User: The target is a class II aldolase/adducin N-terminal domain-containing protein from Pseudomonas.

Target sequence: MHEELLQAAARLTTKGFFQQSGDSLSLLQPGSGLMLLLQQGGEVQQVALERPTDNLSRLHAEVYRLRGDVGAVATLSSRWSLQLGELGEAMPAVFDEQARHIGRSWAPATAQQLPALLAAGGNAGLVDGHLLALGVTRNRMLFNAELFEKCAMAYVLARLGGGRVRQVPWWVRLIAGRRLLKDQANAAASHAFGQPAAELGAY

Starting nanobody, numbered sequentially: QVQLQESGGGLVQPGGSLRLSCAASGSTEFITLLGWYRQAPGKQREPVAISAIGGFTRYAEPVKGRFTISRDNAQNKVYLQMNSLKPEDTAVYYCWLSRIGSTYKSWGQGTQVTVSS

Folding the sequences together gives this model.
Amino acid sequence: MHEELLQAAARLTTKGFFQQSGDSLSLLQPGSGLMLLLQQGGEVQQVALERPTDNLSRLHAEVYRLRGDVGAVATLSSRWSLQLGELGEAMPAVFDEQARHIGRSWAPATAQQLPALLAAGGNAGLVDGHLLALGVTRNRMLFNAELFEKCAMAYVLARLGGGRVRQVPWWVRLIAGRRLLKDQANAAASHAFGQPAAELGAY
Amino acid sequence: QVQLQESGGGLVQPGGSLRLSCAASGSTEFITLLGWYRQAPGKQREPVAISAIGGFTRYAEPVKGRFTISRDNAQNKVYLQMNSLKPEDTAVYYCWLSRIGSTYKSWGQGTQVTVSS
């Protein structure tokens, strides 16, 4: 797990996602009440979920408390996600994969709003000026962060062109959302037995 | 609020079988996980079997192949069929449910299962 966290940080750094104060990554250690946490500029720390040590570790711990399906959490500063935050709106689901893997978006929010935001089941969006990205596994969290960034770029560029952007049809979002919920429920069941969630197949 | 009531516990000989039942009352349409936990004397409460929305099931290693969780959505009931019971299965069994994206959890009162000669 330590090595997996460092590999994720290296990948996100190469992509320009993990570079500013407030950027962070964590992996849940299922069944232990612990997470491994890496903050930008720091070292990997083992943190008890019931005793977070600062505001950022408290945010990660709160996500794990609110979402039993989540096995990995990131706060990131990727370019198009931050540009999307300047629009002040929730990004619509313009691509099927967005609905299938990220779920419902939210408008830029604060950490105090996390309970309401996460209850809707979404896996990525702006919180306190950073991209919050969640996954049932490390690889799913990485995928969701990168997917959100790609969707944000497409959306922001379409908006700069003066166009309106249409959501995918509601029945697509409903079907995709039910499939996502099944994946999340499976992951939560695994975590209840102190086991990591299975890595989902490649896309 | 959802209220849970367990039944079906009792005393049984090694190798015997029991079927636990849990009746749920109240609004259950947003519940995504339900199942059974157990607590043996002097031990922590541990998961036994969990059924997730969409039919996914998980079992603790010691009970795999012997226990089967099932649900009757029409009657708002969940069952635990326990076969080939062993003395180490002796515990209070609790019905449990939860919802993804929420801290909502509900527990039943528990039903005693004792496996002894």
């Amino acid at each position: 797990m330590h090595e997996e966290l460092l590999q994720a940080a290296a990948r996100l750094t190469t992509k320009g996602f993990f570079q500013q104060s407030g950027d962070s990554l964590s992996l849940l250690q299922p069944g232990s009440g612990l997470m491994l946490l890496l903050q930008q500029g720091g070292e990997v720390q083992q943190v008890a979920l019931e005793r977070p040590t600062d505001n950022l570790s408290r945010l990660h711990a709160e996500v794990y408390r609110l979402r039993g399906d989540v096995g990995a959490v990131a706060t990131l500063s990727s370019r198009w996600s931050l540009q999307l935050g300047e629009l002040g709106e929730a990004m619509p689901a313009v691509f099927d994969e967005q609905a299938r893997h990220i779920g419902r978006s939210w408008a830029p929010a604060t950490a105090q709003q996390l309970p309401a935001l996460l209850a809707a089941g979404g896996n990525a969006g702006l919180v306190d000026g950073h991209l919050l990205a969640l996954g049932v596994t490390r690889n799913r969290m990485l995928f969701n962060a990168e997917l959100f960034e790609k969707c944000a770029m497409a959306y922001v560029l379409a908006r700069l062109g003066g166009g309106r952007v249409r959501q995918v049809p509601w029945w697509v979002r409903l079907i995709a959302g039910r499939r996502l919920l099944k994946d999340q429920a499976n992951a939560a069941a695994s975590h209840a037995f102190g086991q990591p969630a299975a890595e989902l197949g490649a896309y | 609020q959802v209220q849970l009531q367990e039944s079906g516990g009792g005393l049984v000989q090694p190798g015997g079988s029991l079927r636990l039942s849990c009746a749920a009352s109240g609004s259950t349409e947003f519940i995504t996980l339900l199942g059974w936990y157990r607590q043996a004397p002097g031990k922590q409460r541990e998961p036994v079997a969990i059924s997730a929305i969409g039919g996914f099931t998980r079992y603790a290693e010691p009970v795999k192949g012997r226990f089967t969780i099932s649900r009757d959505n029409a009657q708002n009931k969940v069952y635990l069929q326990m076969n080939s019971l062993k003395p180490e299965d002796t515990a209070v069994y609790y019905c449990w449910l939860s919802r993804i994206g929420s801290t909502y959890k509900s527990w039943g009162q528990g039903t005693q299962v004792t496996v002894s000669s």

Advisor: All structures and outcomes here are computed predictions, and none is confirmed by experiment.

User: What happens with L33→I in the nanobody's CDR1 and F56→M in CDR2?

Advisor: This mutant is predicted to bind far more weakly. Originally, the binder's L33 rests on A185 of a target helix, and F56 lies against neighbouring N186 and A189. The mutant cannot be placed reliably, so its contacts offer no explanation, and neither substitution can be singled out. The starting design remains the current lead.

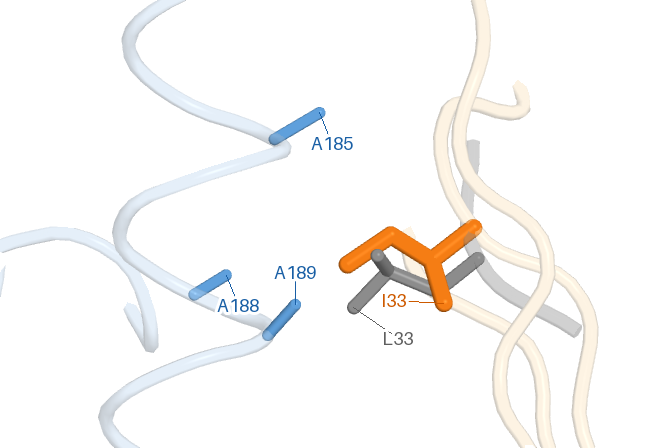
L33→I beside target A185, A188 and A189, with the old side chain gray, the new one orange and target residues blue. Here and below, any dashes link polar atoms that lie close in one sampled model; some don't hold up in repeat predictions, and the text doesn't count them.

User: What about I50→G with F56→Y, both in CDR2?

Advisor: The pair underperforms badly in silico and is dropped. The binder's I50 normally meets target F193, and the mutant has no dependable binding geometry. Glycine may leave that aromatic ring without its hydrophobic partner, although the hydroxyl added at position 56 could also matter.

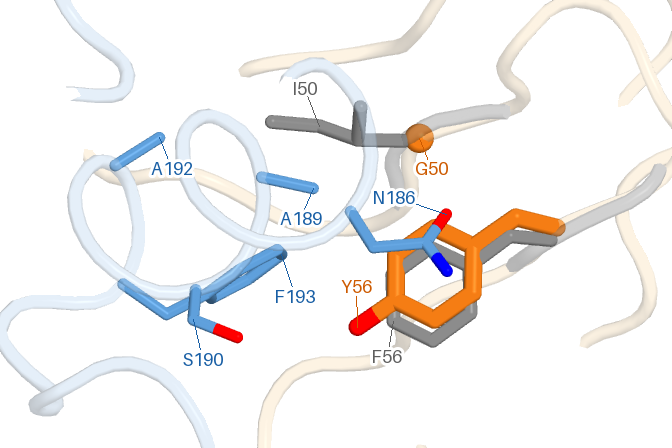
I50→G and F56→Y laid onto the earlier pose, near target N186, A189 and F193.

User: And F56→W with R58→K, also in CDR2?

Advisor: Predicted affinity decreases sharply, so neither is kept. The binder's R58 hydrogen-bonds to target S190 and Q195 and leans on F193. Lysine might not reproduce those bonds, and tryptophan might crowd the helix, but the modelled complex is too uncertain to tell.

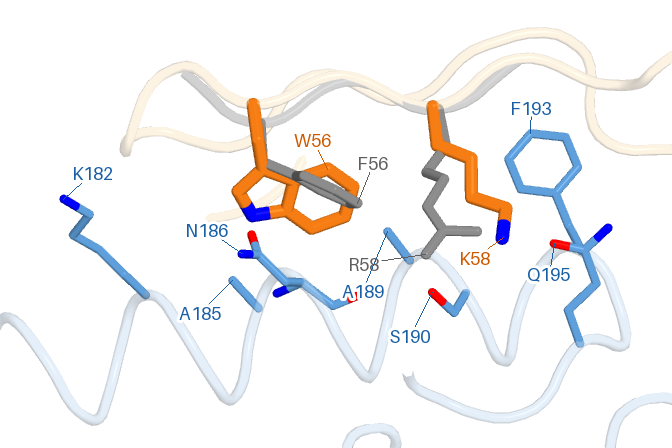
F56→W and R58→K overlaid on the earlier pose, with target N186, A189, S190, F193 and Q195.

User: How does R58→F fare alone?

Advisor: It outperforms the starting design in silico and becomes the current lead. Arginine's hydrogen bonds to target S190 and Q195 disappear, and the new ring lies against N186, A189 and F193, while the binder's F56 loses touch with A189. Nonpolar packing appears to suit this stretch of helix better than a charged group does.

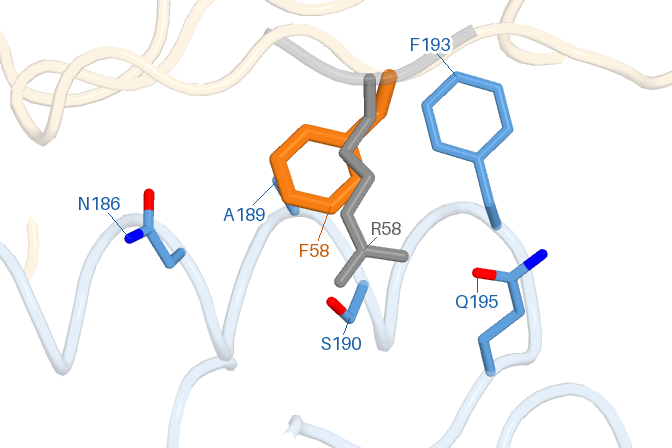
R58→F among target N186, A189, S190, F193 and Q195.

User: What comes of A52→P in CDR2 with G101→H in CDR3?

Advisor: Predicted affinity increases greatly, and both join F58 in the current lead. Where alanine touches target A185, proline also reaches N186 and A189. Glycine's backbone hydrogen bond to target A119 gives way to a histidine that nestles against R67, A119, A120 and G121 and hydrogen-bonds to Q184.

Nearby, the binder's I50 gains target A189, and its I100 trades contact with D69 for A188 and a backbone hydrogen bond to G68. Binder F56 and F58 both lose target N186. Proline may stiffen CDR2 while histidine fills space beside the target's loops, but their contributions cannot be separated.

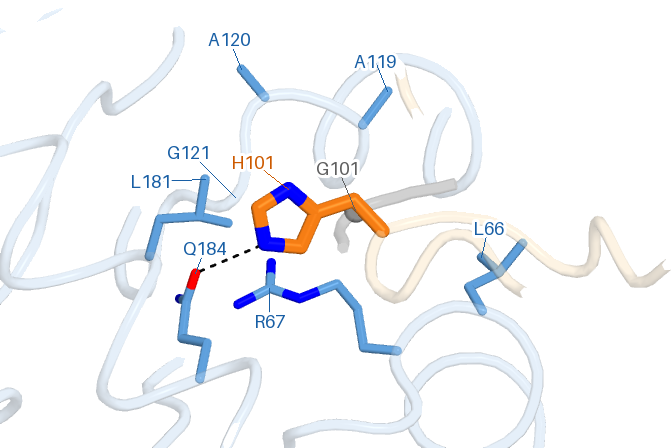
G101→H with target R67, A119, A120, G121 and Q184.

User: What do I50→F and P52→I do in CDR2?

Advisor: This mutant comes out far behind in the prediction and is set aside. In the current lead, I50 covers target A189 and F193, with P52 against A185, N186 and A189. No trustworthy arrangement emerges for the mutant. Both replacements are bulkier, so they may not fit this close to the helix.

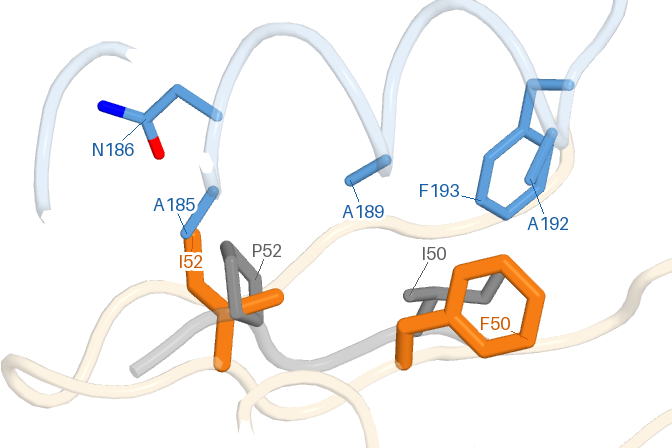
I50→F and P52→I near target A185, N186, A189 and F193.

User: How about S102→T and T103→V in CDR3?

Advisor: Predicted affinity is essentially unchanged, and the current lead stands. The binder's S102 has a backbone hydrogen bond to target L66, which threonine only grazes. V103 keeps the packing against target R65 and L66, plausibly because valine resembles threonine in shape, and binder H101 gains packing against Q184.

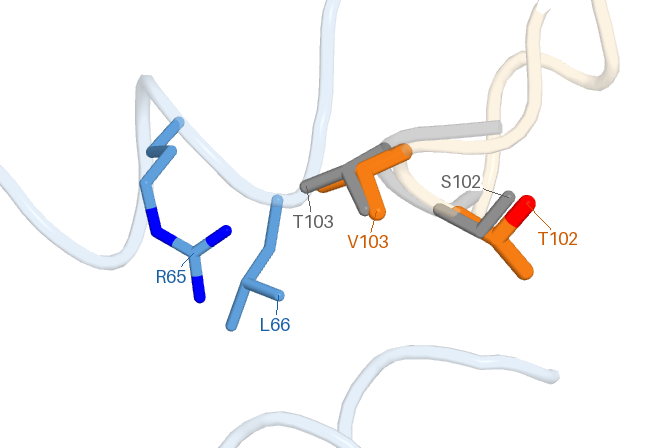
S102→T and T103→V beside target R65 and L66.

User: What is the effect of I53→T in CDR2?

Advisor: It comes out about level in the prediction and is not adopted. Isoleucine rests on target L181, whereas the smaller, more polar threonine merely brushes A185. Contact with target N186 passes from the binder's P52 to F58. The hydrophobic contact at position 53 seems to contribute little.

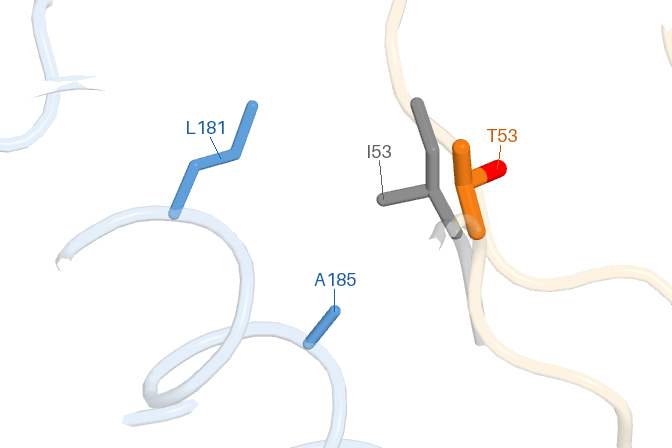
I53→T with target L181 and A185.

User: And L33→V in CDR1 together with I50→T in CDR2?

Advisor: This mutant is expected to be a much weaker binder, so both are discarded. The current lead's L33 sits on target A185 and A188, while the shorter valine scarcely reaches A185 and A189. T50 retains target F193 but loses A189.

CDR3 changes too. Its backbone hydrogen bonds to target G68 and L66 vanish, as does I100's contact with A188, although H101 adds packing on Q184 and T103 gains R67 and a hydrogen bond to R65's backbone. Smaller side chains may seat the helix poorly and disturb the neighbouring loop, though neither substitution is tested alone.

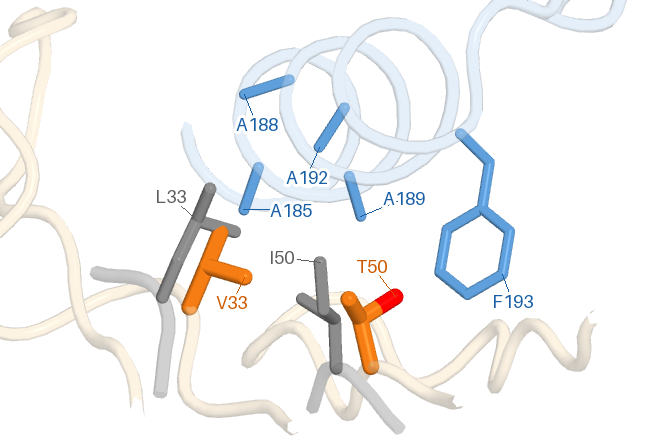
L33→V and I50→T along target A185, A188, A189 and F193.

User: What if CDR2 carries a charge, with I53→D?

Advisor: The mutant performs about as well as the current lead in silico and does not replace it. Aspartate gives up target L181 and only skims A185. Target N186 again passes from binder P52 to F58, H101 gains packing on Q184, and I100 loses A188 and its bond to G68. Position 53 probably lies near the rim, where a charge can stay in water.

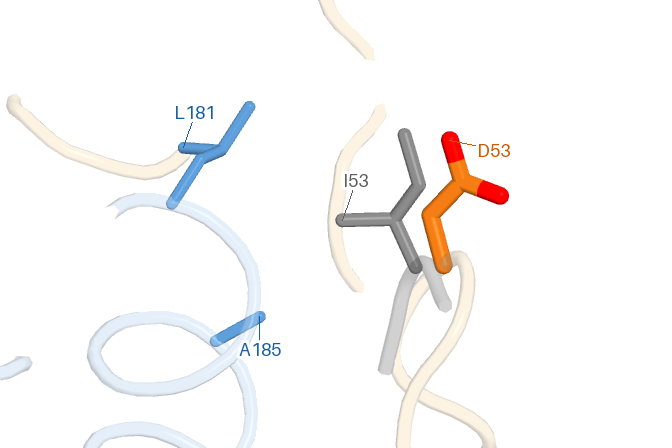
I53→D next to target L181 and A185.

User: How does I100→V in CDR3 compare?

Advisor: It is predicted to bind about as tightly, and I100 stays. Isoleucine contacts target Q184, A185 and A188 and forms the backbone bond to G68, while valine lies against D69 and Q184. The binder's L33 also loses A188, and H101 gains packing on Q184. The new contacts may offset the lost ones.

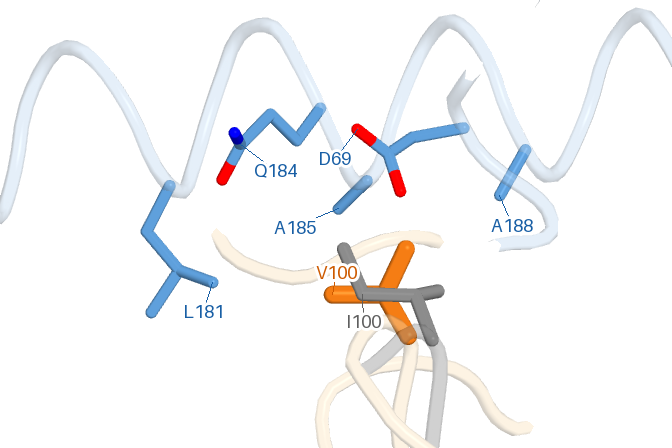
I100→V among target D69, Q184, A185 and A188.

User: What about I53→V in CDR2?

Advisor: Predicted affinity holds steady, leaving the current lead in place. Valine touches target L181 as isoleucine does, which suggests that the extra carbon is dispensable.

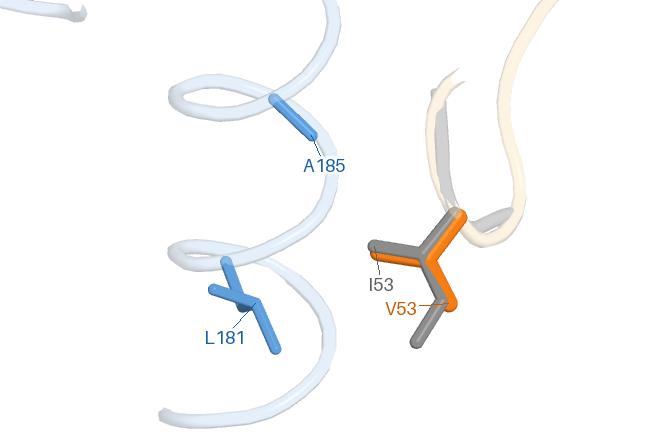
I53→V alongside target L181 and A185.

User: And F58→I in the same loop?

Advisor: The prediction is roughly a tie, and F58 is retained. In the current lead the ring meets target A189, S190 and F193. Isoleucine keeps A189 and F193, so a sizeable hydrophobic side chain seems sufficient even without an aromatic ring.

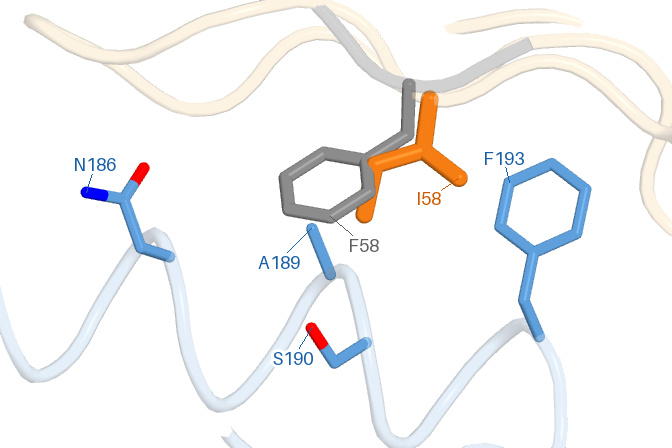
F58→I with target N186, A189, S190 and F193.

User: How does I50→R in CDR2 turn out?

Advisor: It is predicted to bind far more weakly, so the current lead keeps I50. Isoleucine covers target A189 and F193, whereas the arginine mutant yields no reliable complex from which to read contacts. A long, charged side chain probably fits poorly against this snug, nonpolar patch.

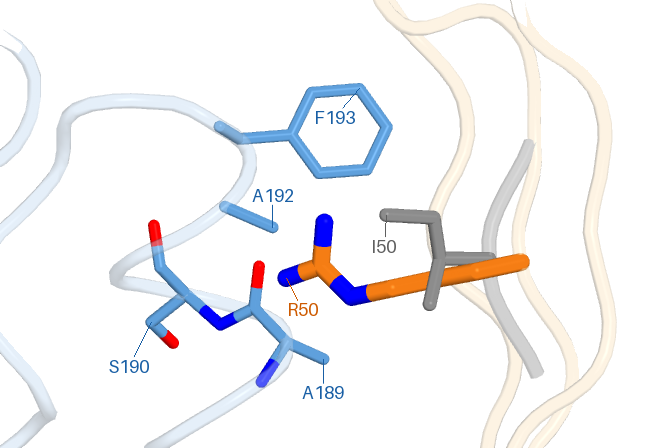
I50→R laid onto the earlier pose, beside target A189, S190, A192 and F193.

User: What does Y59→W do in CDR2?

Advisor: This mutant is expected to be a comparable binder and is not taken forward. Tyrosine and tryptophan each make only glancing contact with target F193, so the larger ring apparently finds little more to cover.

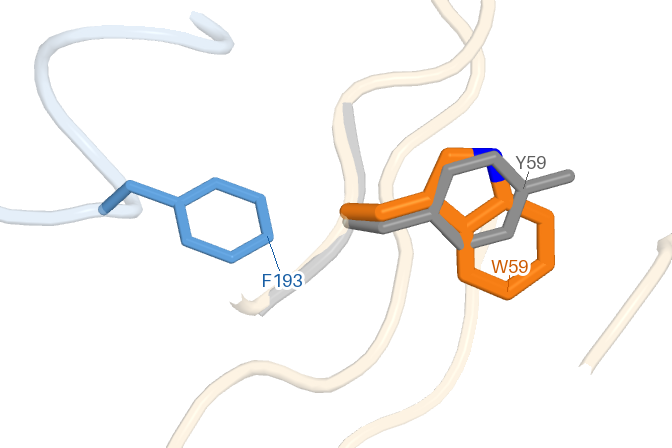
Y59→W near target F193.

User: Which design is best overall?

Advisor: It is the one carrying A52→P, R58→F and G101→H. It is predicted to bind far more tightly than the starting nanobody, with a confidently modelled interface.

Final sequence: QVQLQESGGGLVQPGGSLRLSCAASGSTEFITLLGWYRQAPGKQREPVAISPIGGFTFYAEPVKGRFTISRDNAQNKVYLQMNSLKPEDTAVYYCWLSRIHSTYKSWGQGTQVTVSS

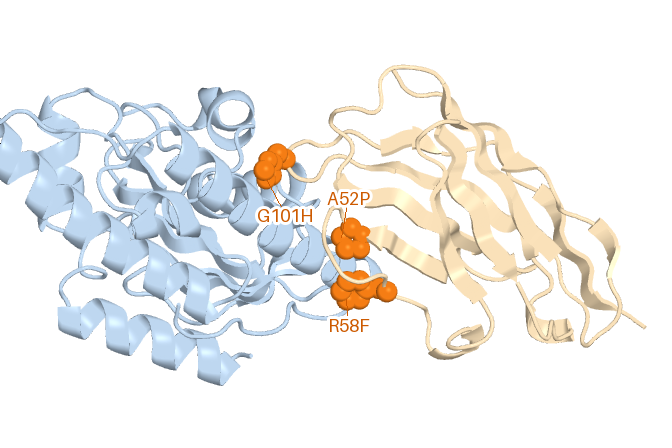
The whole final complex, with the target pale blue, the binder pale orange and side chains that differ from the start as orange spheres.

User: What does this target want from a binder?

Advisor: The predictions favor a close-fitting hydrophobic surface along the target helix from L181 to F193, whose small alanines allow a near approach. Binder L33, I50, P52 and F58 supply much of it, flanked by T32 on target L181 and framework P47 on F193. At position 58, phenylalanine is favored over arginine, and isoleucine serves about equally well.

In CDR3, the predictions favor isoleucine or valine at 100 and a histidine at 101 that links the target's loops to Q184, although the benefit of H101 is seen only together with P52. Binder positions 102 and 103 lie by target R65 and L66 and accept conservative substitutions. Position 53 tolerates smaller, polar or acidic residues, and 59 accepts tryptophan, all without predicted gain.

The predictions argue against shrinking 33 and 50 together or enlarging 50 and 52 together. Every mutant altered at 33 or 56 falls far behind in silico, but always with a second substitution, so their individual roles remain uncertain. The same goes for glycine, threonine and phenylalanine at 50. Arginine there, which lowers predicted affinity sharply on its own, is the clearest thing to avoid.